# Fitting a minibinder to a phage tail collar domain

The surface this binder covers on the Phage Tail Collar Domain from Azospirillaceae has three main parts: a strand and loop near the N terminus, a largely hydrophobic helical patch with a loop beside it, and the C-terminal tail. An 88-residue helical minibinder spans all three. The structures and binding changes described here are computational predictions, not observations.

Target sequence: MSDSFIGETRYIAGTVIPEGWLKCDGAILPVKKYEALFMVIGWKYGGTPGSGENTTFALPNLMQTPEARSGMTPIIAYRGMFPQQR

Starting binder: MSEEEEEVEEFQVLLLDNMEESLAYFERYPVTDEEGKRVYEEVKRYVAFLRKKISPERRAAILAELRTISPEKFQKIQEAYKRKYYNQ

Predicted structure:
């Protein structure tokens, strides 16, 4: 996956998650481990806003979309280019 | 404004909303990771840019429209954004 931006979602045909991506299964993640991703998606999909220094955030859960139900794997980039400034 | 230009703006409003929230958090609890520090500076610049580009009234109207955005609509506006800035 080369031309991606942090927080971009895609569907892939395989089950092997590429380096720099996470599965969009609604997982709750520590902000401290995924600071760049959290900056782009914030608490949009959940987590523990207001919990101070040890806050968490959630990934989107796209597992019930038509694409995922048909066998595609939804993924989100936690490394990559930053969205353009235009 | 064309449909694609509107979709790009919608995606930018979603980004702005998320980024303002996360910036406020990191101003209180500073980033600790080197990639995080780089992205934090980029996000600050992007938020400042988007605030100048998109009026508060327009932003509020778009957010009201997108409050319960479907996964299909989200993918559509993300793809418009990607076509404009990432050519994919």
């Amino acid at each position: 996956m080369s031309d991606s931006f942090i927080g971009e979602t895609r569907y892939i045909a395989g089950t092997v998650i590429p380096e720099g991506w996470l599965k969009c299964d609604g997982a709750i993640l520590p902000v401290k481990k995924y600071e760049a991703l959290f900056m782009v998606i914030g608490w949009k999909y959940g987590g523990t806003p207001g919990s101070g220094e040890n806050t968490t955030f959630a990934l989107p859960n796209l597992m019930q979309t038509p694409e995922a139900r048909s066998g595609m794997t939804p993924i989100i980039a936690y490394r990559g280019m930053f969205p353009q400034q235009r | 404004m064309s449909e694609e230009e509107e979709e790009v703006e919608e995606f930018q409003v979603l980004l702005l909303d998320n980024m303002e929230e996360s910036l406020a958090y990191f101003e209180r609890y500073p980033v600790t990771d080197e990639e995080g520090k780089r992205v934090y500076e980029e996000v600050k610049r992007y938020v400042a840019f988007l605030r100048k580009k998109i009026s508060p009234e327009r932003r509020a109207a778009i957010l009201a429209e997108l409050r319960t955005i479907s996964p299909e609509k989200f993918q559509k506006i993300q793809e418009a954004y990607k076509r404009k800035y990432y050519n994919q």

Each round makes a few substitutions in the parent, meaning the best binder so far.

## The helical patch and the tail

What do E35D and V39A do in the binder's second helix? The pair is computed to be about neutral, so the parent stays. Aspartate gives up a glancing contact with target I6 and A36. Alanine loses target A36 but still meets M39 and F82, suggesting that a small side chain is enough here.

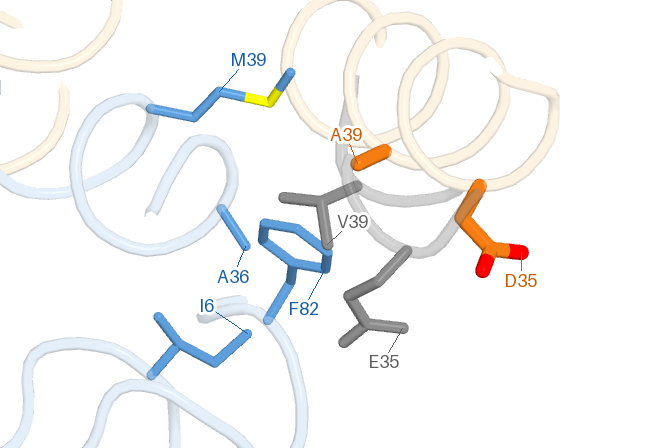
V39A and E35D near target I6, A36, M39 and F82, with old side chains in gray, new ones in orange and target residues in blue. Throughout, dashed lines are the polar contacts of just the one model drawn; only those that persist from model to model count as bonds in the text.

How does Y25L in the first helix fare with R45H in the second? It is inferior by the score and is dropped. Leucine keeps tyrosine's contacts with target F38, W43 and T55, but cannot hydrogen-bond to the backbone of target G52 and E53. Binder R45 only grazes target Q85, so position 25 is the likelier cause.

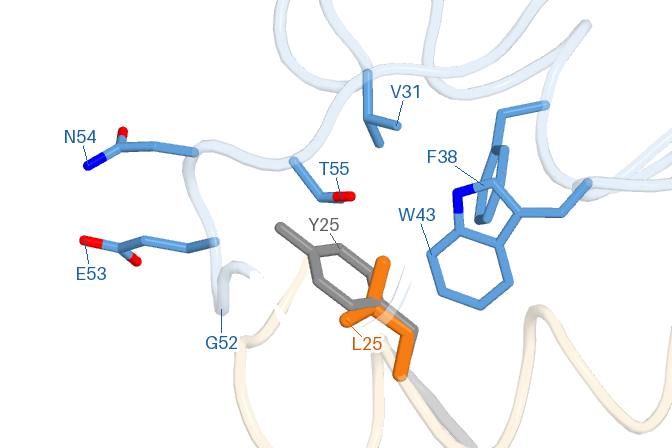
Y25L beside target F38, W43, G52, E53 and T55.

What if T32S, in a binder loop, joins Y46D and F49H in the second helix? Predicted binding hardly moves, and the parent stays. Serine loses the hydrogen bonds to target E35. Aspartate trades tyrosine's contacts with target F82, P83 and Q84 for a salt bridge to R86, while histidine hydrogen-bonds to the target's Q85 backbone. Gains and losses may cancel.

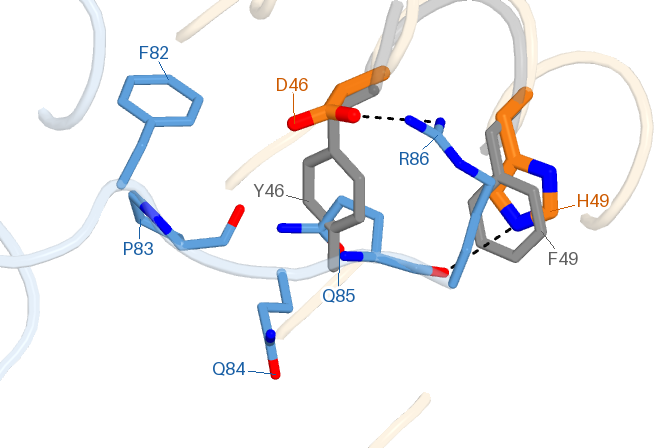
Y46D and F49H along target residues F82 to R86.

Do Y25F and F49L make a difference? The variant is roughly level by the score and is not adopted. Phenylalanine loses the backbone hydrogen bonds but lies against target V31, F38, W43, E53 and T55, hinting that the ring matters more than the hydroxyl. Leucine 49 withdraws from target R86 and only brushes Q85.

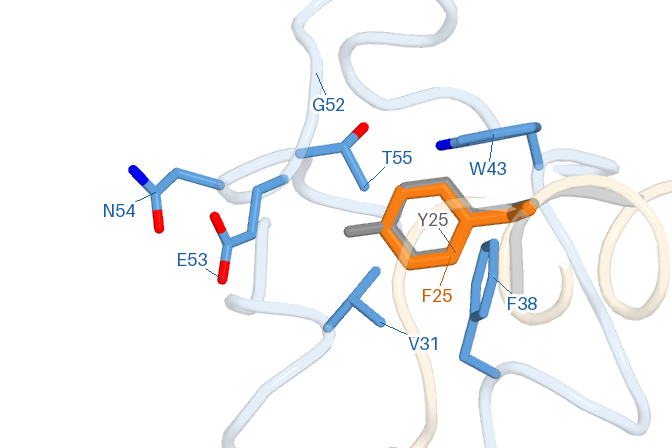
Y25F among target V31, F38, W43, E53 and T55.

What about S22A in the first helix and F74I in the fourth? Binding is predicted to be much the same, so neither is kept. Alanine still sits against target F38 and M39, without serine's hydrogen bond to the M39 backbone. Binder position 74 is peripheral with either side chain.

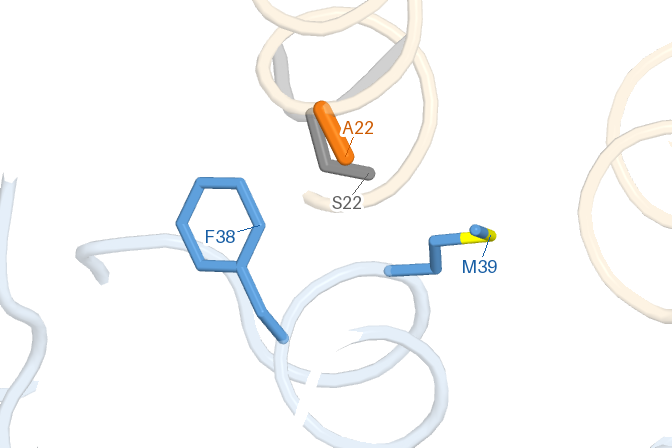
S22A next to target F38 and M39.

Where do Y25A, F49Y and the fourth helix's E72K lead? They are predicted to impair binding and are discarded. Alanine reaches target F38 and W43 but loses T55 and the bonds to G52 and E53. Binder Y49 and K72 make no lasting contact. The blame cannot be divided, though the result again fits a preference for a ring at 25.

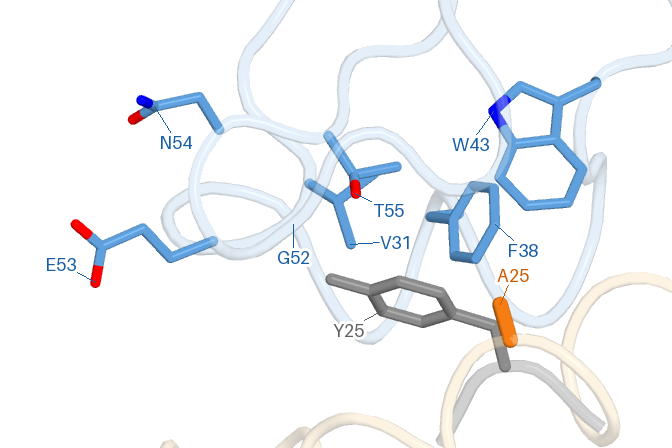
Y25A facing target F38, W43, G52, E53 and T55.

## Around the target's aromatic side chains

How do F11Y and M19L, both in the first helix, compare with the parent? They are computed to be unfavorable and are set aside. Leucine preserves methionine's contact with target F82, but tyrosine only skims target F5, where phenylalanine rests firmly. Its hydroxyl may suit this nonpolar spot poorly.

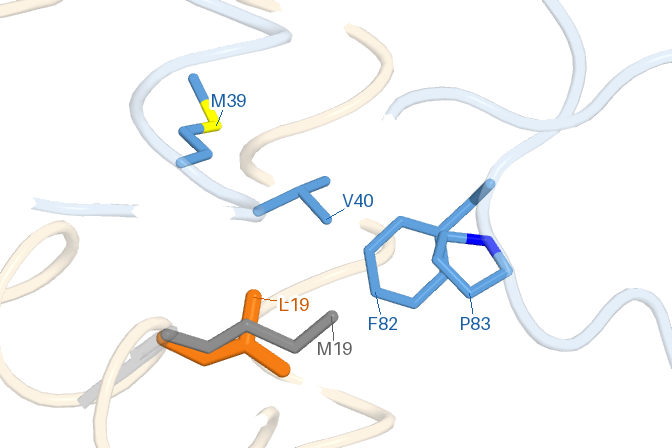
M19L near target M39, V40, F82 and P83.

What happens when F11I comes with R38A and R45Y in the second helix? The variant is inferior by the score, and the parent stands. None of the new side chains holds a steady contact. The arginines were marginal, near target G80 and Q85, so losing the aromatic contact with target F5 is a plausible cause.

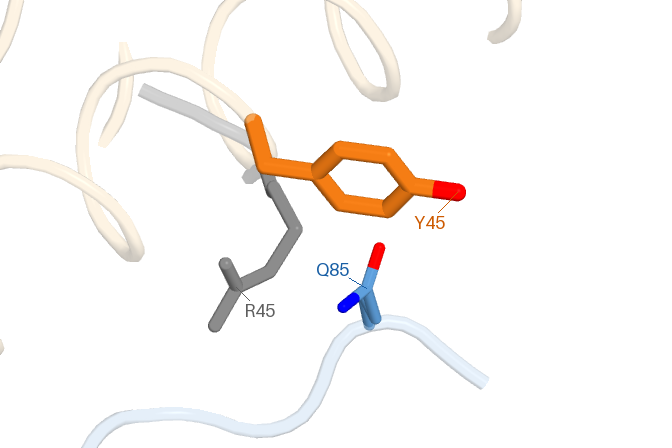
R45Y and target Q85.

How does the interface respond to E21R in the first helix, plus E72D? The pair is predicted to impair binding and is left behind. Arginine leans on target W43 as glutamate does. Aspartate 72, replacing a side chain that grazes target P66, comes close to target E67, and repulsion between the two acids may contribute.

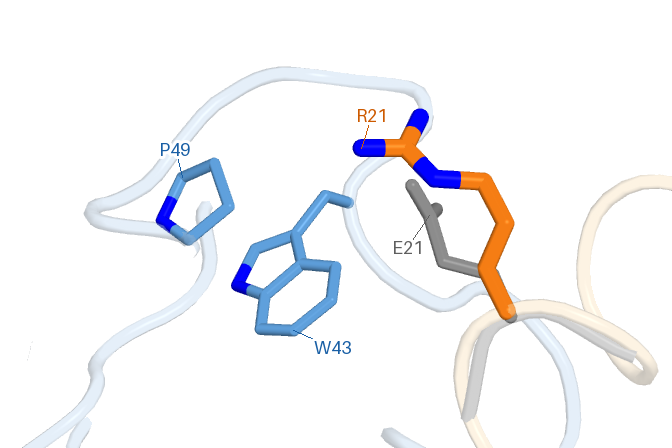
E21R beside target W43 and P49.

What comes of Y46F with E72W? The computed effect is about neutral, leaving the parent in place. Phenylalanine retains target F82 and P83 while releasing Q84 and Q85, so tyrosine's hydrogen bond to the Q84 backbone looks dispensable. Tryptophan 72 finds no stable partner.

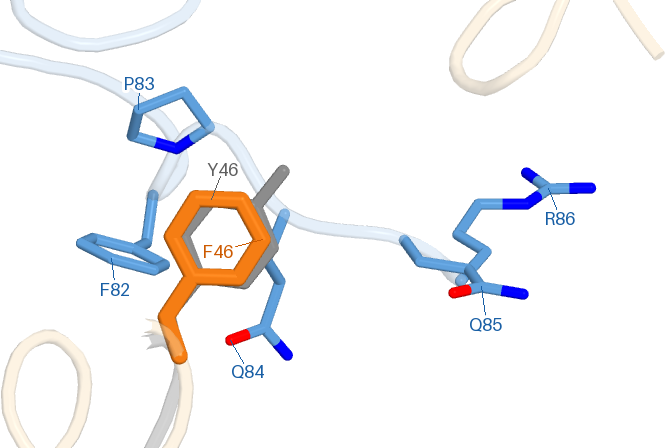
Y46F alongside target residues F82 to R86.

And two tryptophans, F11W and E21W? They are computed to be strongly unfavorable and are rejected. The new rings still meet target F5 and W43, respectively, although binder Y81 loses target F5 and binder Q88 loses a hydrogen bond to target D3. Crowding is possible, but the contacts do not explain so large a drop.

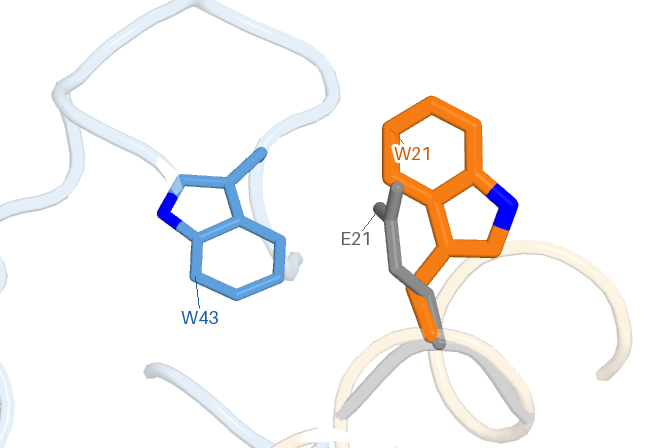
E21W against target W43.

What do V43G and R45E bring to the second helix? This variant is superior by the score and becomes the parent. Glycine surrenders most of valine's contact with target M39 and F82, while binder M19 and L23 now reach M39. Removing the side chain may let the first helix settle closer. Glutamate 45 has no steady contact here, but its charge could suit target R86 in the tail. Either substitution could be responsible.

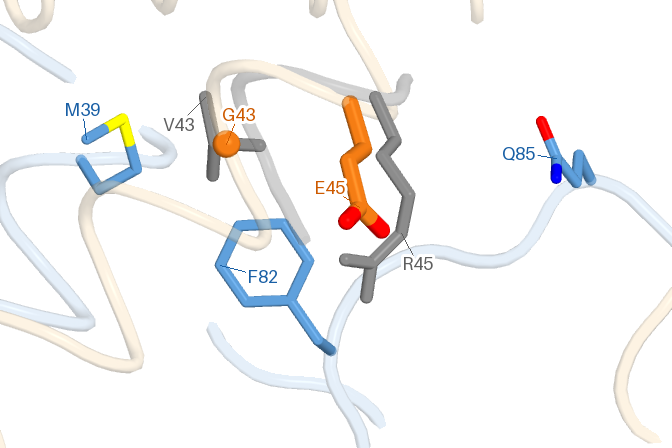
V43G and R45E with target M39, F82 and Q85.

## From the target's strand across to its tail

How does this parent take L14K in the first helix and Q78I in the fourth? The pair is predicted to impair binding severely and is dropped. Glutamine 78 nestles against target F5 and E8 and hydrogen-bonds to both the backbone and side chain of T9, whereas isoleucine merely brushes E8. Lysine 14 also puts a positive charge beside target K44. Both changes could be costly.

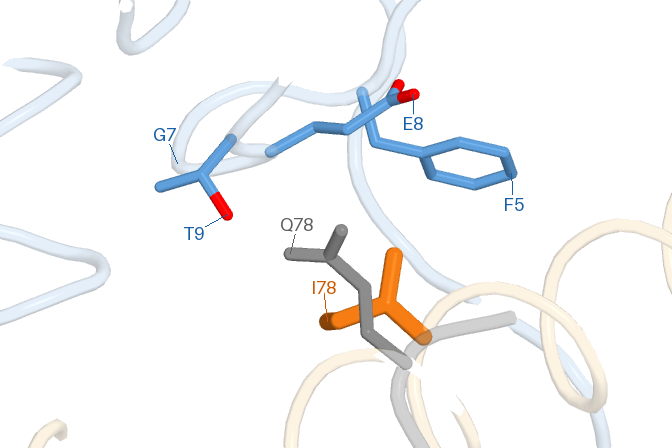
Q78I by target F5, G7, E8 and T9.

What follows from V39A together with E72A and E79H in the fourth helix? The combination is computed to be favorable, and all three are carried forward. Alanine 39 keeps target A36 and M39 and adds F82. Binder positions 72 and 79 have no steady contacts before or after, though removing two acids might ease longer-range repulsion. V39A was part of a neutral pair earlier, so any benefit from it may depend on context.

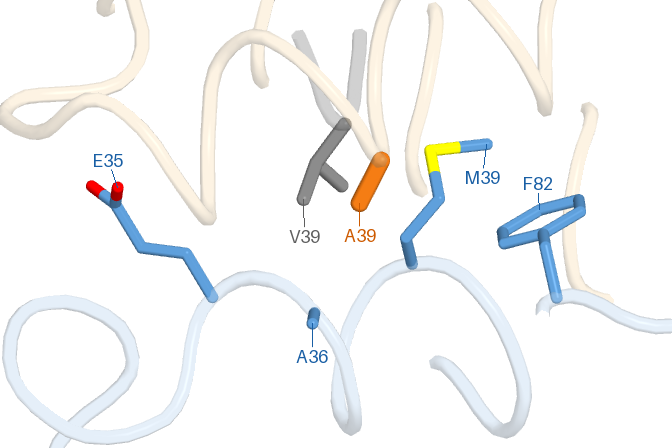
V39A near target E35, A36, M39 and F82.

What is the effect of V31F, in the binder loop, with Q78D? The design is far inferior by the score and is discarded. Phenylalanine keeps target E35 and gains M39, while binder M19 loses target M39 and V40. Aspartate retains the hydrogen bonds to target T9 but no longer lies against F5 and E8. Glutamine's length and neutrality may matter beside the acidic E8, though V31F could share the blame.

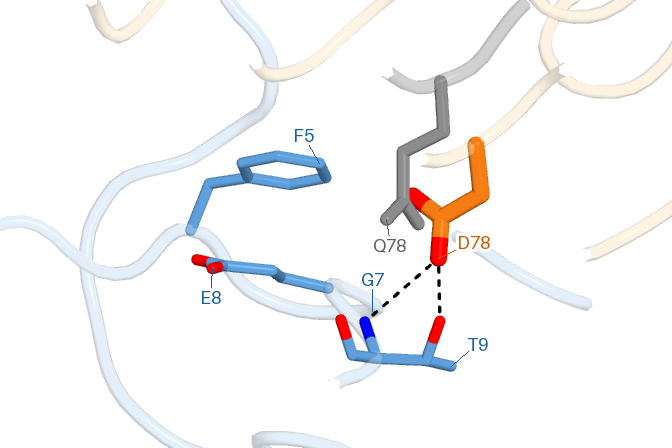
Q78D by target F5, G7, E8 and T9.

How does the loop substitution D33S work alongside Y46D? Together they are predicted to improve binding, and both are kept. Serine replaces a like-charge encounter with target E35 by hydrogen bonds to it. Aspartate 46 exchanges target P83 and Q84 for contact with F82 and a hydrogen bond to Q85, which also gains interactions with binder Q12, L50 and Y85. Y46D appeared earlier in a neutral set, so D33S is a tempting explanation, but neither is tested alone.

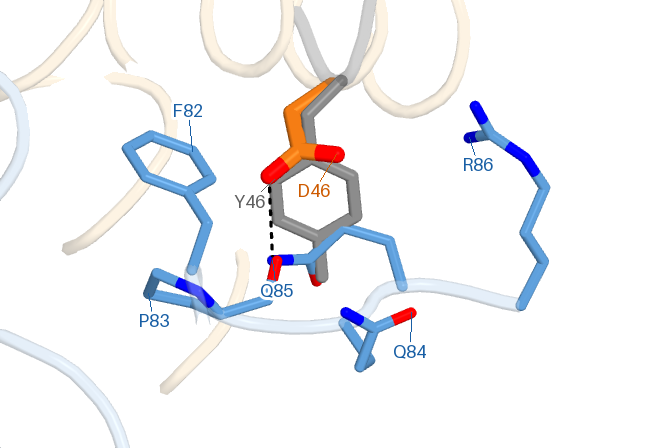
Y46D along target residues F82 to R86.

## The whole interface

The best design carries D33S, V39A, V43G, R45E, Y46D, E72A and E79H. It is far superior to the start by the score, and its interface is predicted with confidence. In this model, binder E35 and E45 form salt bridges to target R79 and R86, respectively.

Final binder: MSEEEEEVEEFQVLLLDNMEESLAYFERYPVTSEEGKRAYEEGKEDVAFLRKKISPERRAAILAELRTISPAKFQKIQHAYKRKYYNQ

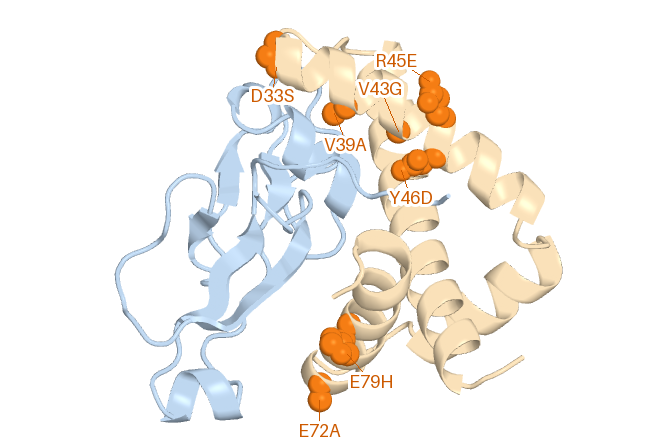
The final complex, with the target in pale blue, the binder in pale orange and side chains that differ from the start as orange spheres.

What does this target want? Since substitutions always come in groups, each preference is an inference. The predictions favor keeping three binder anchors: phenylalanine at 11 against target F5, an aromatic ring at 25 against target F38 and W43, and glutamine at 78 bonded to target T9. Binder M19, L23 and F26 provide hydrophobic cover for target M39, with small residues at binder 39 and 43 apparently leaving them room. At the edges, the predictions favor a neutral hydrogen-bond donor at 33 for target E35, combined with polar partners for the tail, such as aspartate at 46.

They disfavor designs that remove the ring at 25, replace binder F11 or Q78, or put arginine or tryptophan at 21, as well as those that bring like charges up to target K44 or E67.